Q: What is the target?

A: It is GlpE, a thiosulfate sulfurtransferase from Pasteurellaceae.

Q: Here is its sequence: MTTDIATVTAQQAWQQVQDNQAVLLDIRDLKNFSYRHPPQAFHLTNQSYGEFLDRYDYDFPILVMCYHGVSSLNVAHFLIEQGFDHVASVQGGFEGWLRAGLPYESDLQSE

And here is the starting antibody Fv, numbered sequentially along each chain: VH: QVQLVQSGAEVKKPGSSVKVSCKASGYTSRDVIYHWVRQAPGQGLEWMGEIWLLNGDTDYNQRFKGRVTITADESTSTAYMELSSLRSEDTAVYYCARREIRSGNYFPIWGQGTLVTVSS VL: DIVMTQTPLSLSVTPGQPASISCRSSQSPLLIINLSPPHWYLQKPGQSPQLLIYEGLFRFSGVPDRFSGSGSGTDFTLKISRVEAEDVGVYYCMQGSQTTYTFGQGTKLEIK

Backbone model:
């Protein structure tokens, strides 16, 4: 299936999140999320999927981020099939986020 | 150019332990993960476990039932894998591999492998 | 527990001809939200594995462009557009999370 999924740059994604115009879904595994992740990111997992559905209406803009911008396209497509109206993938994933010099948080601060 | 150099081949008796070392040259970062992968003769690759150098966090393949212990010594840039209660089916080549945390879950750098032979 | 199934387990190819290797994950699409697409490795005779393709798509540094990866969901493919003698060895796909890493059983490529 060849579906054109909307994309945004990391910079565009951060601006939308800061302006409360979109939610950023980080789909990386827990240890990599805990190491570093964008501020205000929602960690989307099979376990948190129900919470995500409870928090966000189907017309609220969704941005999906993975490591390099590949698997986020598949998850974005899945969310569109579930009925979300506005879904985009973040170009370059978290690697691109870091290269753009954007802020991040870490859950590993106890070390 | 990071290179991983492993300790030499070992011959062990059943019930004993082996500890394989993996020394990184050109090490400059704590933001790396070492992995251990083994390959029995004529067989495929089997992941054994990992260690996050930054905080010492480990995860293991449960198929080894707590027989594997992975450690690291940052001062010598060396990771170790110890396998206890050896059995003949543990005869294999043991590889270390290294990746950067930020790059994702793939292994770009591998050691040369260490043959461990378990025989009576 | 993820099982990665490769097909074929062995193939014999005339030099210059294409080759295609499939890798299928036992995980359902929903359960793979946090999994990267598989990575591909080549183990040449007598050598350590070497990375070819990461995240299903990207060629690692130094890998010739005759190697390509594709696929989605649970089904992934490694293609070699024109097989050369140096491509002989065993090809492995691997899928991993922070807590588990699983290799396919391997595909041995030989030259006719």
């Amino acid at each position: 299936m060849t579906t054109d999924i909307a994309t945004v740059t990391a910079q565009q994604a951060w601006q939308q999140v800061q302006d409360n115009q979109a939610v950023l879904l980080d789909i990386r595994d827990l240890k990599n999320f805990s190491y570093r992740h964008p501020p205000q990111a929602f960690h989307l997992t099979n376990q948190s999927y129900g919470e995500f559905l409870d928090r966000y209406d189907y017309d609220f803009p969704i941005l999906v981020m993975c490591y390099h911008g590949v698997s986020s396209l598949n998850v974005a497509h899945f969310l569109i099939e579930q009925g979300f109206d506005h879904v985009a993938s973040v170009q370059g994933g978290f690697e691109g986020w870091l290269r753009a010099g954007l802020p991040y948080e870490s859950d590993l601060q106890s070390e | 150019q990071v290179q991983l150099v492993q300790s030499g081949a070992e011959v062990k008796k059943p019930g004993s332990s082996v500890k394989v070392s993996c020394k990184a040259s050109g090490y400059t970062s704590r933001d790396v993960i070492y992995h251990w992968v083994r390959q029995a003769p004529g067989q495929g690759l089997e992941w054994m476990g990992e260690i996050w150098l930054l905080n010492g966090d480990t995860d293991y393949n449960q198929r080894f039932k707590g027989r594997v212990t992975i450690t690291a010594d940052e001062s010598t840039s060396t990771a170790y894998m110890e396998l206890s209660s050896l059995r003949s089916e543990d005869t294999a080549v043991y590889y270390c591999a290294r990746r950067e945390i930020r790059s994702g879950n793939y292994f770009p750098i591998w050691g040369q492998g260490t043959l461990v032979t378990v025989s009576s | 527990d993820i099982v990665m199934t490769q097909t074929p387990l062995s193939l014999s190819v005339t030099p210059g001809q294409p080759a295609s290797i499939s890798c299928r994950s036992s995980q359902s699409p929903l359960l793979i939200i946090n999994l990267s697409p598989p990575h591909w490795y080549l183990q040449k005779p007598g050598q350590s594995p070497q990375l070819l393709i990461y995240e299903g798509l990207f060629r690692f540094s130094g890998v010739p462009d005759r190697f390509s990866g594709s696929g989605s969901g649970t089904d992934f493919t490694l293609k070699i557009s024109r097989v050369e003698a140096e491509d002989v060895g065993v090809y492995y796909c691997m899928q991993g999370s922070q807590t588990t890493y699983t290799f396919g059983q391997g595909t041995k490529l030989e030259i006719k």

Where is the site?

A: It spans helices and loops. The heavy chain mainly faces target Lys31, Tyr35 and Arg36, while the light chain covers Ile27, Leu44 to Asn46, and Val70. Both reach target Asp29 and His68. All structures and binding effects here come from computation, not measurement.

Q: What does light-chain Pro37Asn do?

A: Predicted binding is essentially unchanged, so the start remains the working design. Proline rests against target Ser71, whereas asparagine only grazes it, Val70 and Asn74.

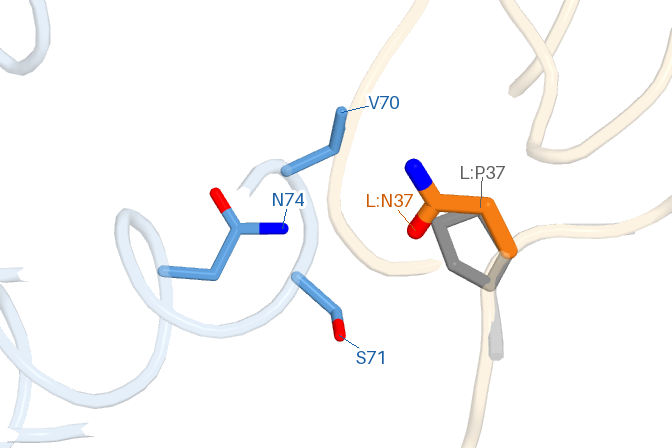
Light-chain Pro37Asn, old side chain gray and new orange, with target Val70, Ser71 and Asn74 in blue. Here and below, any dashes link polar atoms that lie close in one sampled model; the text goes by what most predictions agree on, which may be fewer bonds.

Q: And heavy-chain Trp52Glu with Ile101Val?

A: The modelled interaction gets much weaker. Glu52 forms a salt bridge with target Lys31 but loses tryptophan's packing on Asn32 and Tyr35. Val101 trades contact with target Tyr35 for a backbone hydrogen bond to Asn32. Disrupted packing around Tyr35 may be the cost.

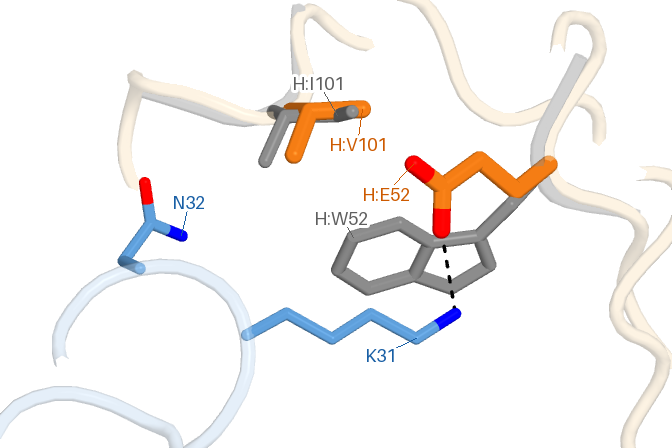
Heavy-chain Trp52Glu and Ile101Val near target Lys31 and Asn32, with the old binder overlaid on the new pose.

Q: What about heavy-chain Trp52Phe with light-chain Gly96Lys?

A: Predicted binding is improved, and this becomes the working design. Phe52 keeps an aromatic ring against target Lys31 and Tyr35. Lys96 forms a salt bridge with target Asp29, where glycine had no stable contact. Either mutation, or both, could be responsible.

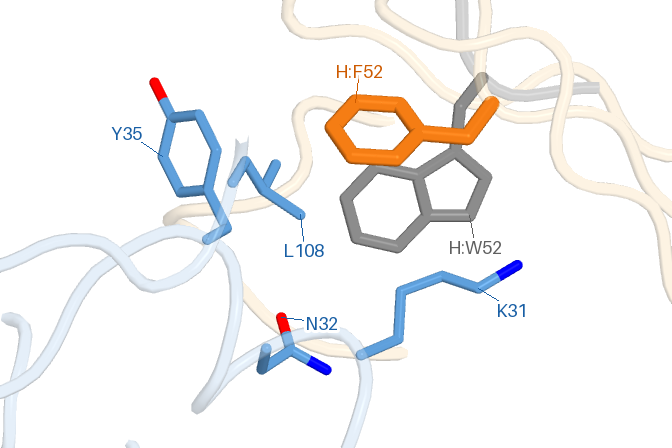
Heavy-chain Trp52Phe with target Lys31, Asn32, Tyr35 and Leu108.

Q: How does light-chain Ile32Asn fare?

A: It is predicted to strengthen binding and is kept. Both side chains merely brush target Asn46, but neighbouring light-chain Ile33 gains a backbone hydrogen bond to that residue. The benefit may come indirectly, through loop shape.

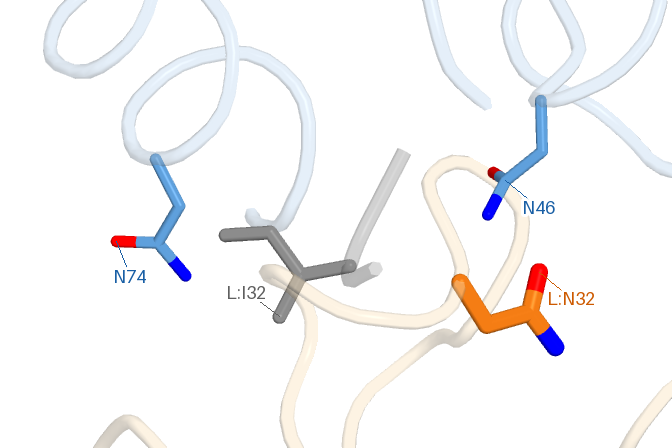
Light-chain Ile32Asn with target Asn46 and Asn74.

Q: And light-chain Asn32Leu with Phe58Gly?

A: Predicted binding is reduced. Position 32 stays marginal, while glycine gives up phenylalanine's packing against target His68 and Val70. That loss is a plausible cause, though it is not isolated.

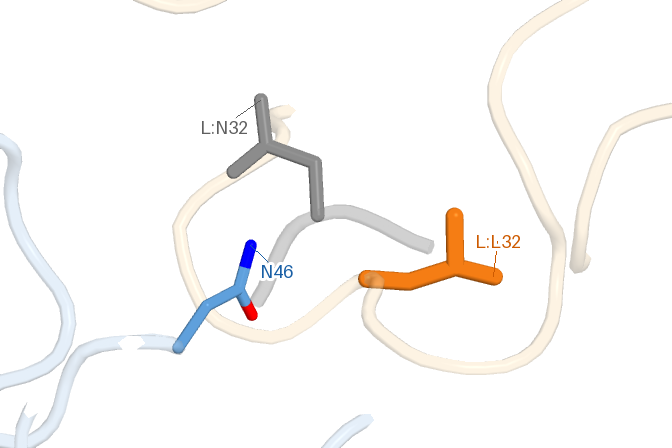
Light-chain Asn32Leu beside target Asn46.

Q: What about light-chain Leu57Ile with Phe58Leu?

A: This design is superior by the score, and both mutations carry forward. As before, position 57 meets target Val70, and position 58 meets His68 and Val70. Light-chain Glu55 loses a hydrogen bond to target His68, so the contacts do not explain the gain.

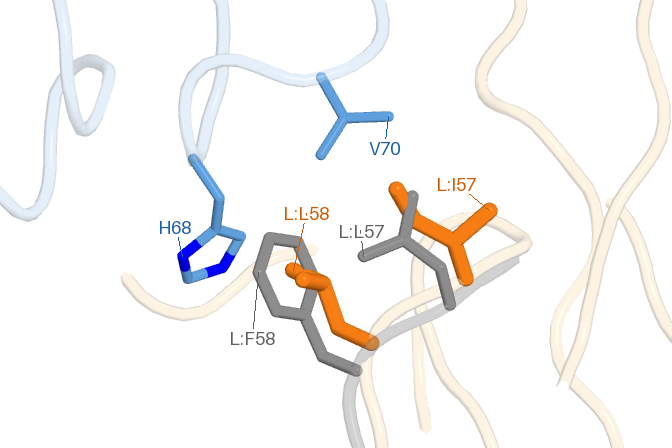
Light-chain Leu57Ile and Phe58Leu with target His68 and Val70.

Q: What follows from heavy-chain Leu54Ile with Tyr106Phe?

A: Predicted binding stays about level, and neither is adopted. Ile54 loses leucine's contact with target Tyr35, which suggests that contact is dispensable. Either ring at 106 only skims target His68.

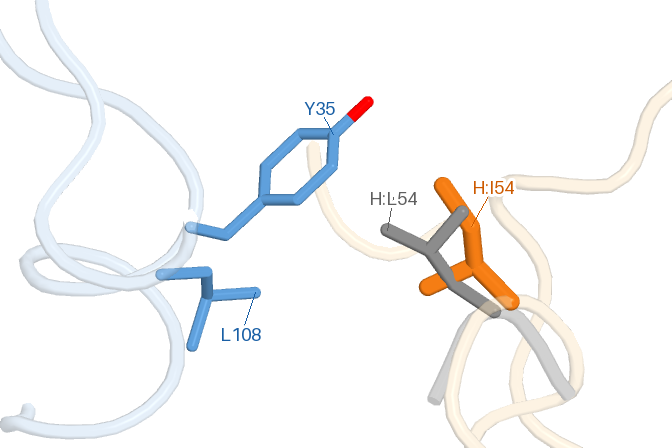
Heavy-chain Leu54Ile with target Tyr35 and Leu108.

Q: And heavy-chain Tyr106Val with light-chain Leu58Arg?

A: Predicted binding is far weaker. Arg58 still touches target Val70 but replaces packing on His68 with a hydrogen bond to its backbone. Val106 loses a faint contact with target His68. Charge may suit this patch poorly, or the ring at 106 may support its own loop.

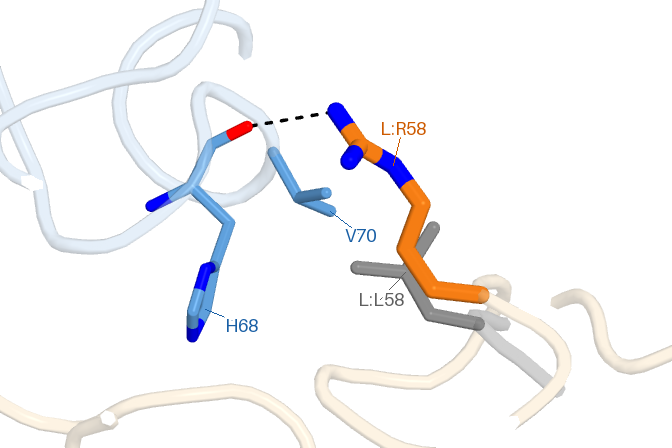
Light-chain Leu58Arg with target His68 and Val70.

Q: How about heavy-chain Glu50Ala with light-chain Asn34Gly?

A: The pair is predicted to weaken binding. Alanine removes a salt bridge to target Lys31, and glycine removes hydrogen bonds to the target backbone at Ile27, Arg28 and Leu44. Either loss could matter.

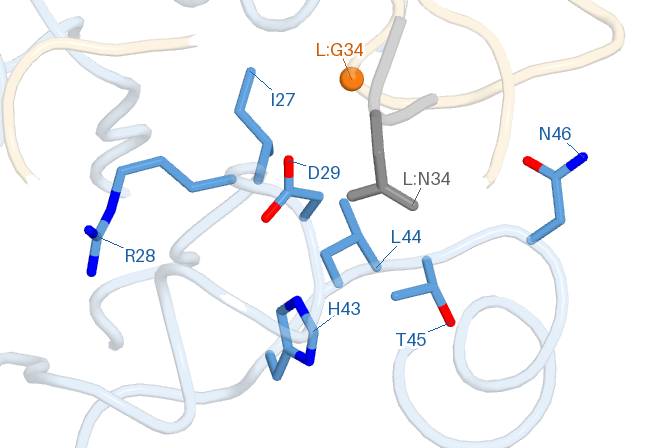
Light-chain Asn34Gly with target Ile27 to Asp29 and His43 to Asn46.

Q: What does heavy-chain Asp31Ile do?

A: The modelled interaction gets weaker. Isoleucine still lies against target Tyr35, but cannot reproduce aspartate's hydrogen bond to it or the salt bridge with Arg36. Packing alone seems insufficient here.

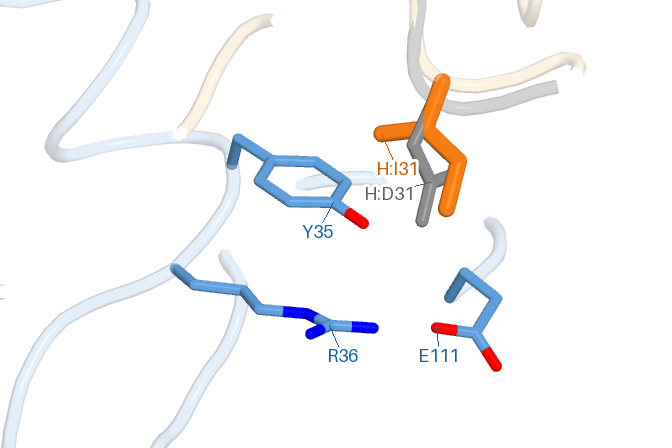
Heavy-chain Asp31Ile with target Tyr35, Arg36 and Glu111.

Q: And heavy-chain Phe52Asp with light-chain Lys96Thr?

A: Predicted binding is greatly reduced. Asp52 exchanges packing on target Tyr35 for a salt bridge to Lys31, while heavy-chain Asp59 loses its own bridge to that lysine. Thr96 gives up the bridge to target Asp29. Another acid near Lys31 apparently cannot repay these losses.

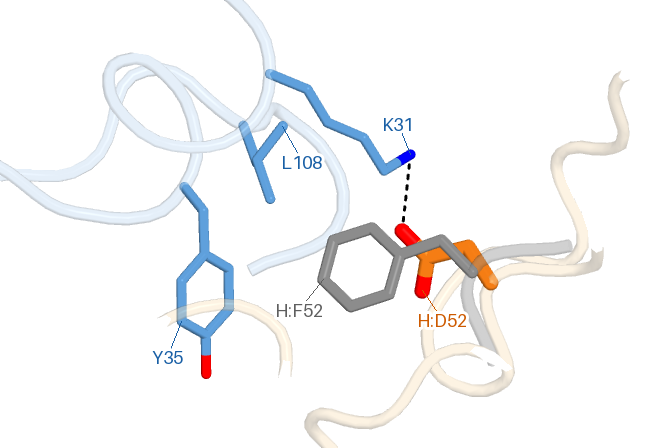
Heavy-chain Phe52Asp with target Lys31, Tyr35 and Leu108.

Q: What about heavy-chain Tyr106Pro with light-chain Ser36Ala?

A: This design is inferior by the score. The mutated positions lose only glancing contacts, with target His68 and Tyr67 respectively. However, heavy-chain Arg102 leaves target Leu98, and heavy-chain Asn105 loses its hydrogen bond to target Tyr67. Proline may be reshaping that loop.

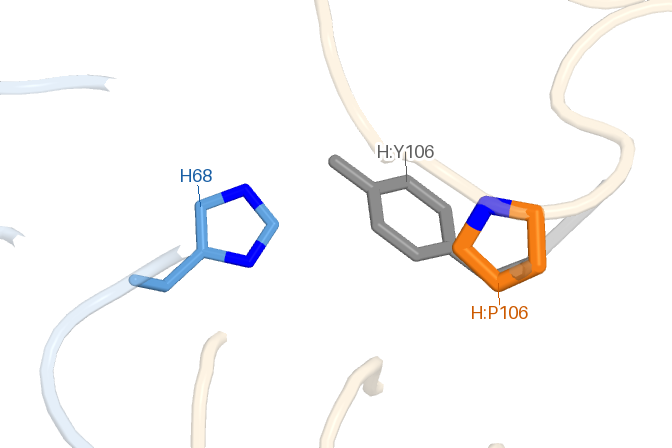
Heavy-chain Tyr106Pro beside target His68.

Q: How does light-chain Ile57Ser fare?

A: Predicted binding is about the same, and Ile57 stays. Serine scarcely reaches target Val70, so isoleucine's packing there seems to add little.

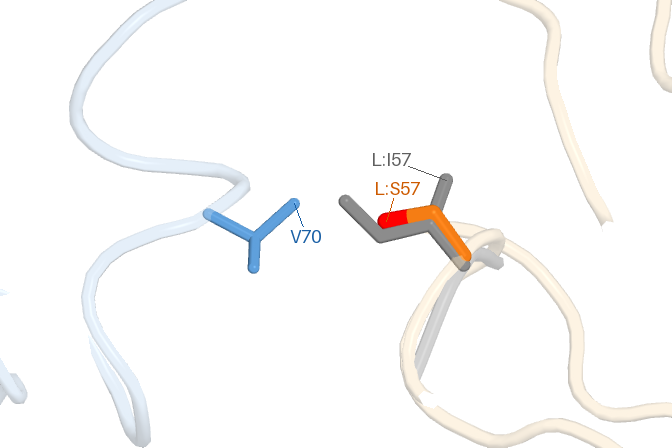
Light-chain Ile57Ser beside target Val70.

Q: And light-chain Pro37Leu?

A: The modelled interaction holds steady, and proline stays. Leucine keeps the contact with target Ser71 and adds Val70, without evident benefit.

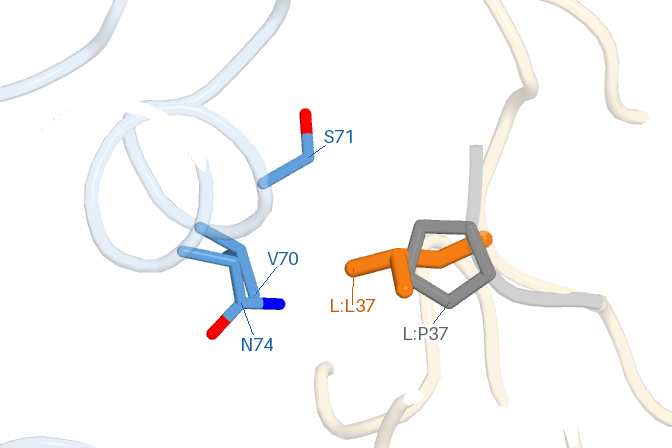
Light-chain Pro37Leu with target Val70, Ser71 and Asn74.

Q: What about heavy-chain Asn105Lys with light-chain Ser36Trp?

A: Predicted binding is much weaker. Lys105 replaces hydrogen bonds to target Asp29 and Tyr67 with packing, a salt bridge to Asp29 and a hydrogen bond to Asn32. Trp36 presses against target Arg28, Asp29 and Tyr67 and bonds to the Ile27 backbone, where serine hardly made contact. Elsewhere, heavy-chain Asp31 loses its bridge to target Arg36. The bulkier side chains may distort the wider fit.

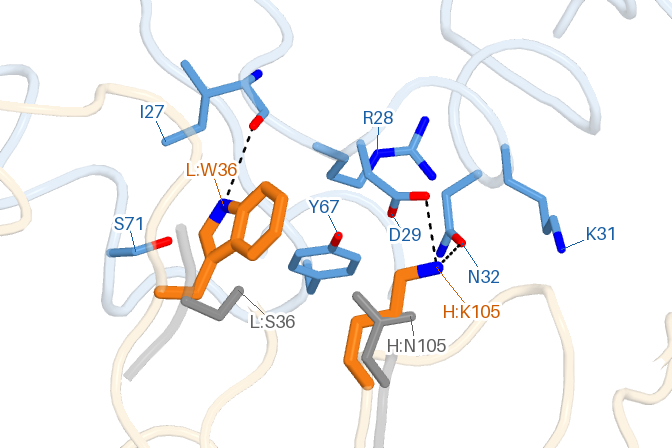
Heavy-chain Asn105Lys and light-chain Ser36Trp with target Ile27 to Asp29, Asn32 and Tyr67.

Q: And heavy-chain Asp31Glu with Arg102Asn?

A: Predicted binding is practically unchanged, so the working design stands. Glu31 preserves aspartate's interactions with target Tyr35 and Arg36. Asn102 retains contact with target Leu98 and adds Tyr35.

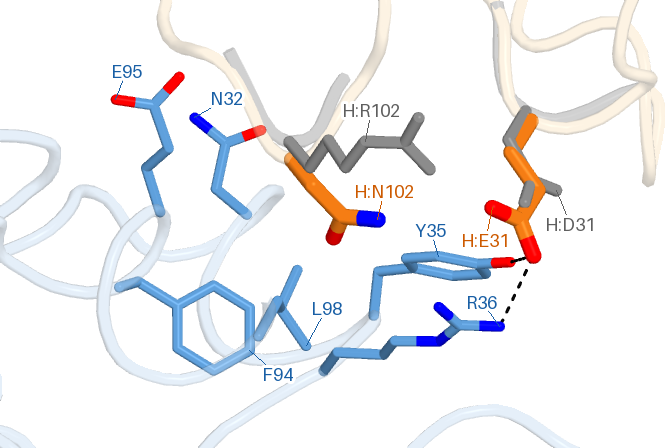
Heavy-chain Asp31Glu and Arg102Asn with target Asn32, Tyr35, Arg36 and Leu98.

Q: Which design is best overall?

A: The one combining heavy-chain Trp52Phe with light-chain Ile32Asn, Leu57Ile, Phe58Leu and Gly96Lys. Its predicted binding is far stronger than the start's, and its interface is modelled with confidence.

Its sequence is: VH: QVQLVQSGAEVKKPGSSVKVSCKASGYTSRDVIYHWVRQAPGQGLEWMGEIFLLNGDTDYNQRFKGRVTITADESTSTAYMELSSLRSEDTAVYYCARREIRSGNYFPIWGQGTLVTVSS VL: DIVMTQTPLSLSVTPGQPASISCRSSQSPLLNINLSPPHWYLQKPGQSPQLLIYEGILRFSGVPDRFSGSGSGTDFTLKISRVEAEDVGVYYCMQKSQTTYTFGQGTKLEIK

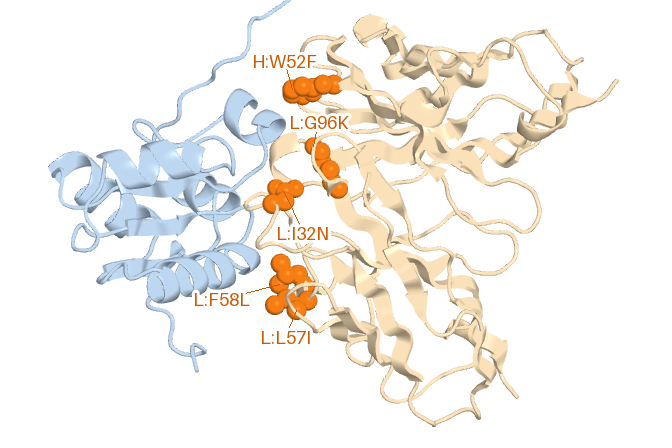
The final complex, with the target pale blue, the binder pale orange and side chains that differ from the start as orange spheres.

Q: What does this target want from a binder?

A: On the heavy chain, the predictions favor an acid at 31 for target Tyr35 and Arg36. Paired mutations also suggest an aromatic ring at 52 against target Tyr35, Glu50 opposite target Lys31, and Asn105 for hydrogen bonds to target Asp29 and Tyr67.

On the light chain, they favor asparagine over isoleucine at 32. Paired mutations point to Lys96 for target Asp29, Asn34 for the target backbone, and a hydrophobic residue such as leucine at 58 against target His68 and Val70. Light-chain positions 37 and 57 appear tolerant.

The predictions disfavor designs with an acid at heavy-chain 52, no ring at heavy-chain 106, glycine or arginine at light-chain 58, or added bulk at both heavy-chain 105 and light-chain 36, though none of these changes appears alone. New salt bridges and extra contacts do not reliably improve predicted binding when established interactions are lost in return.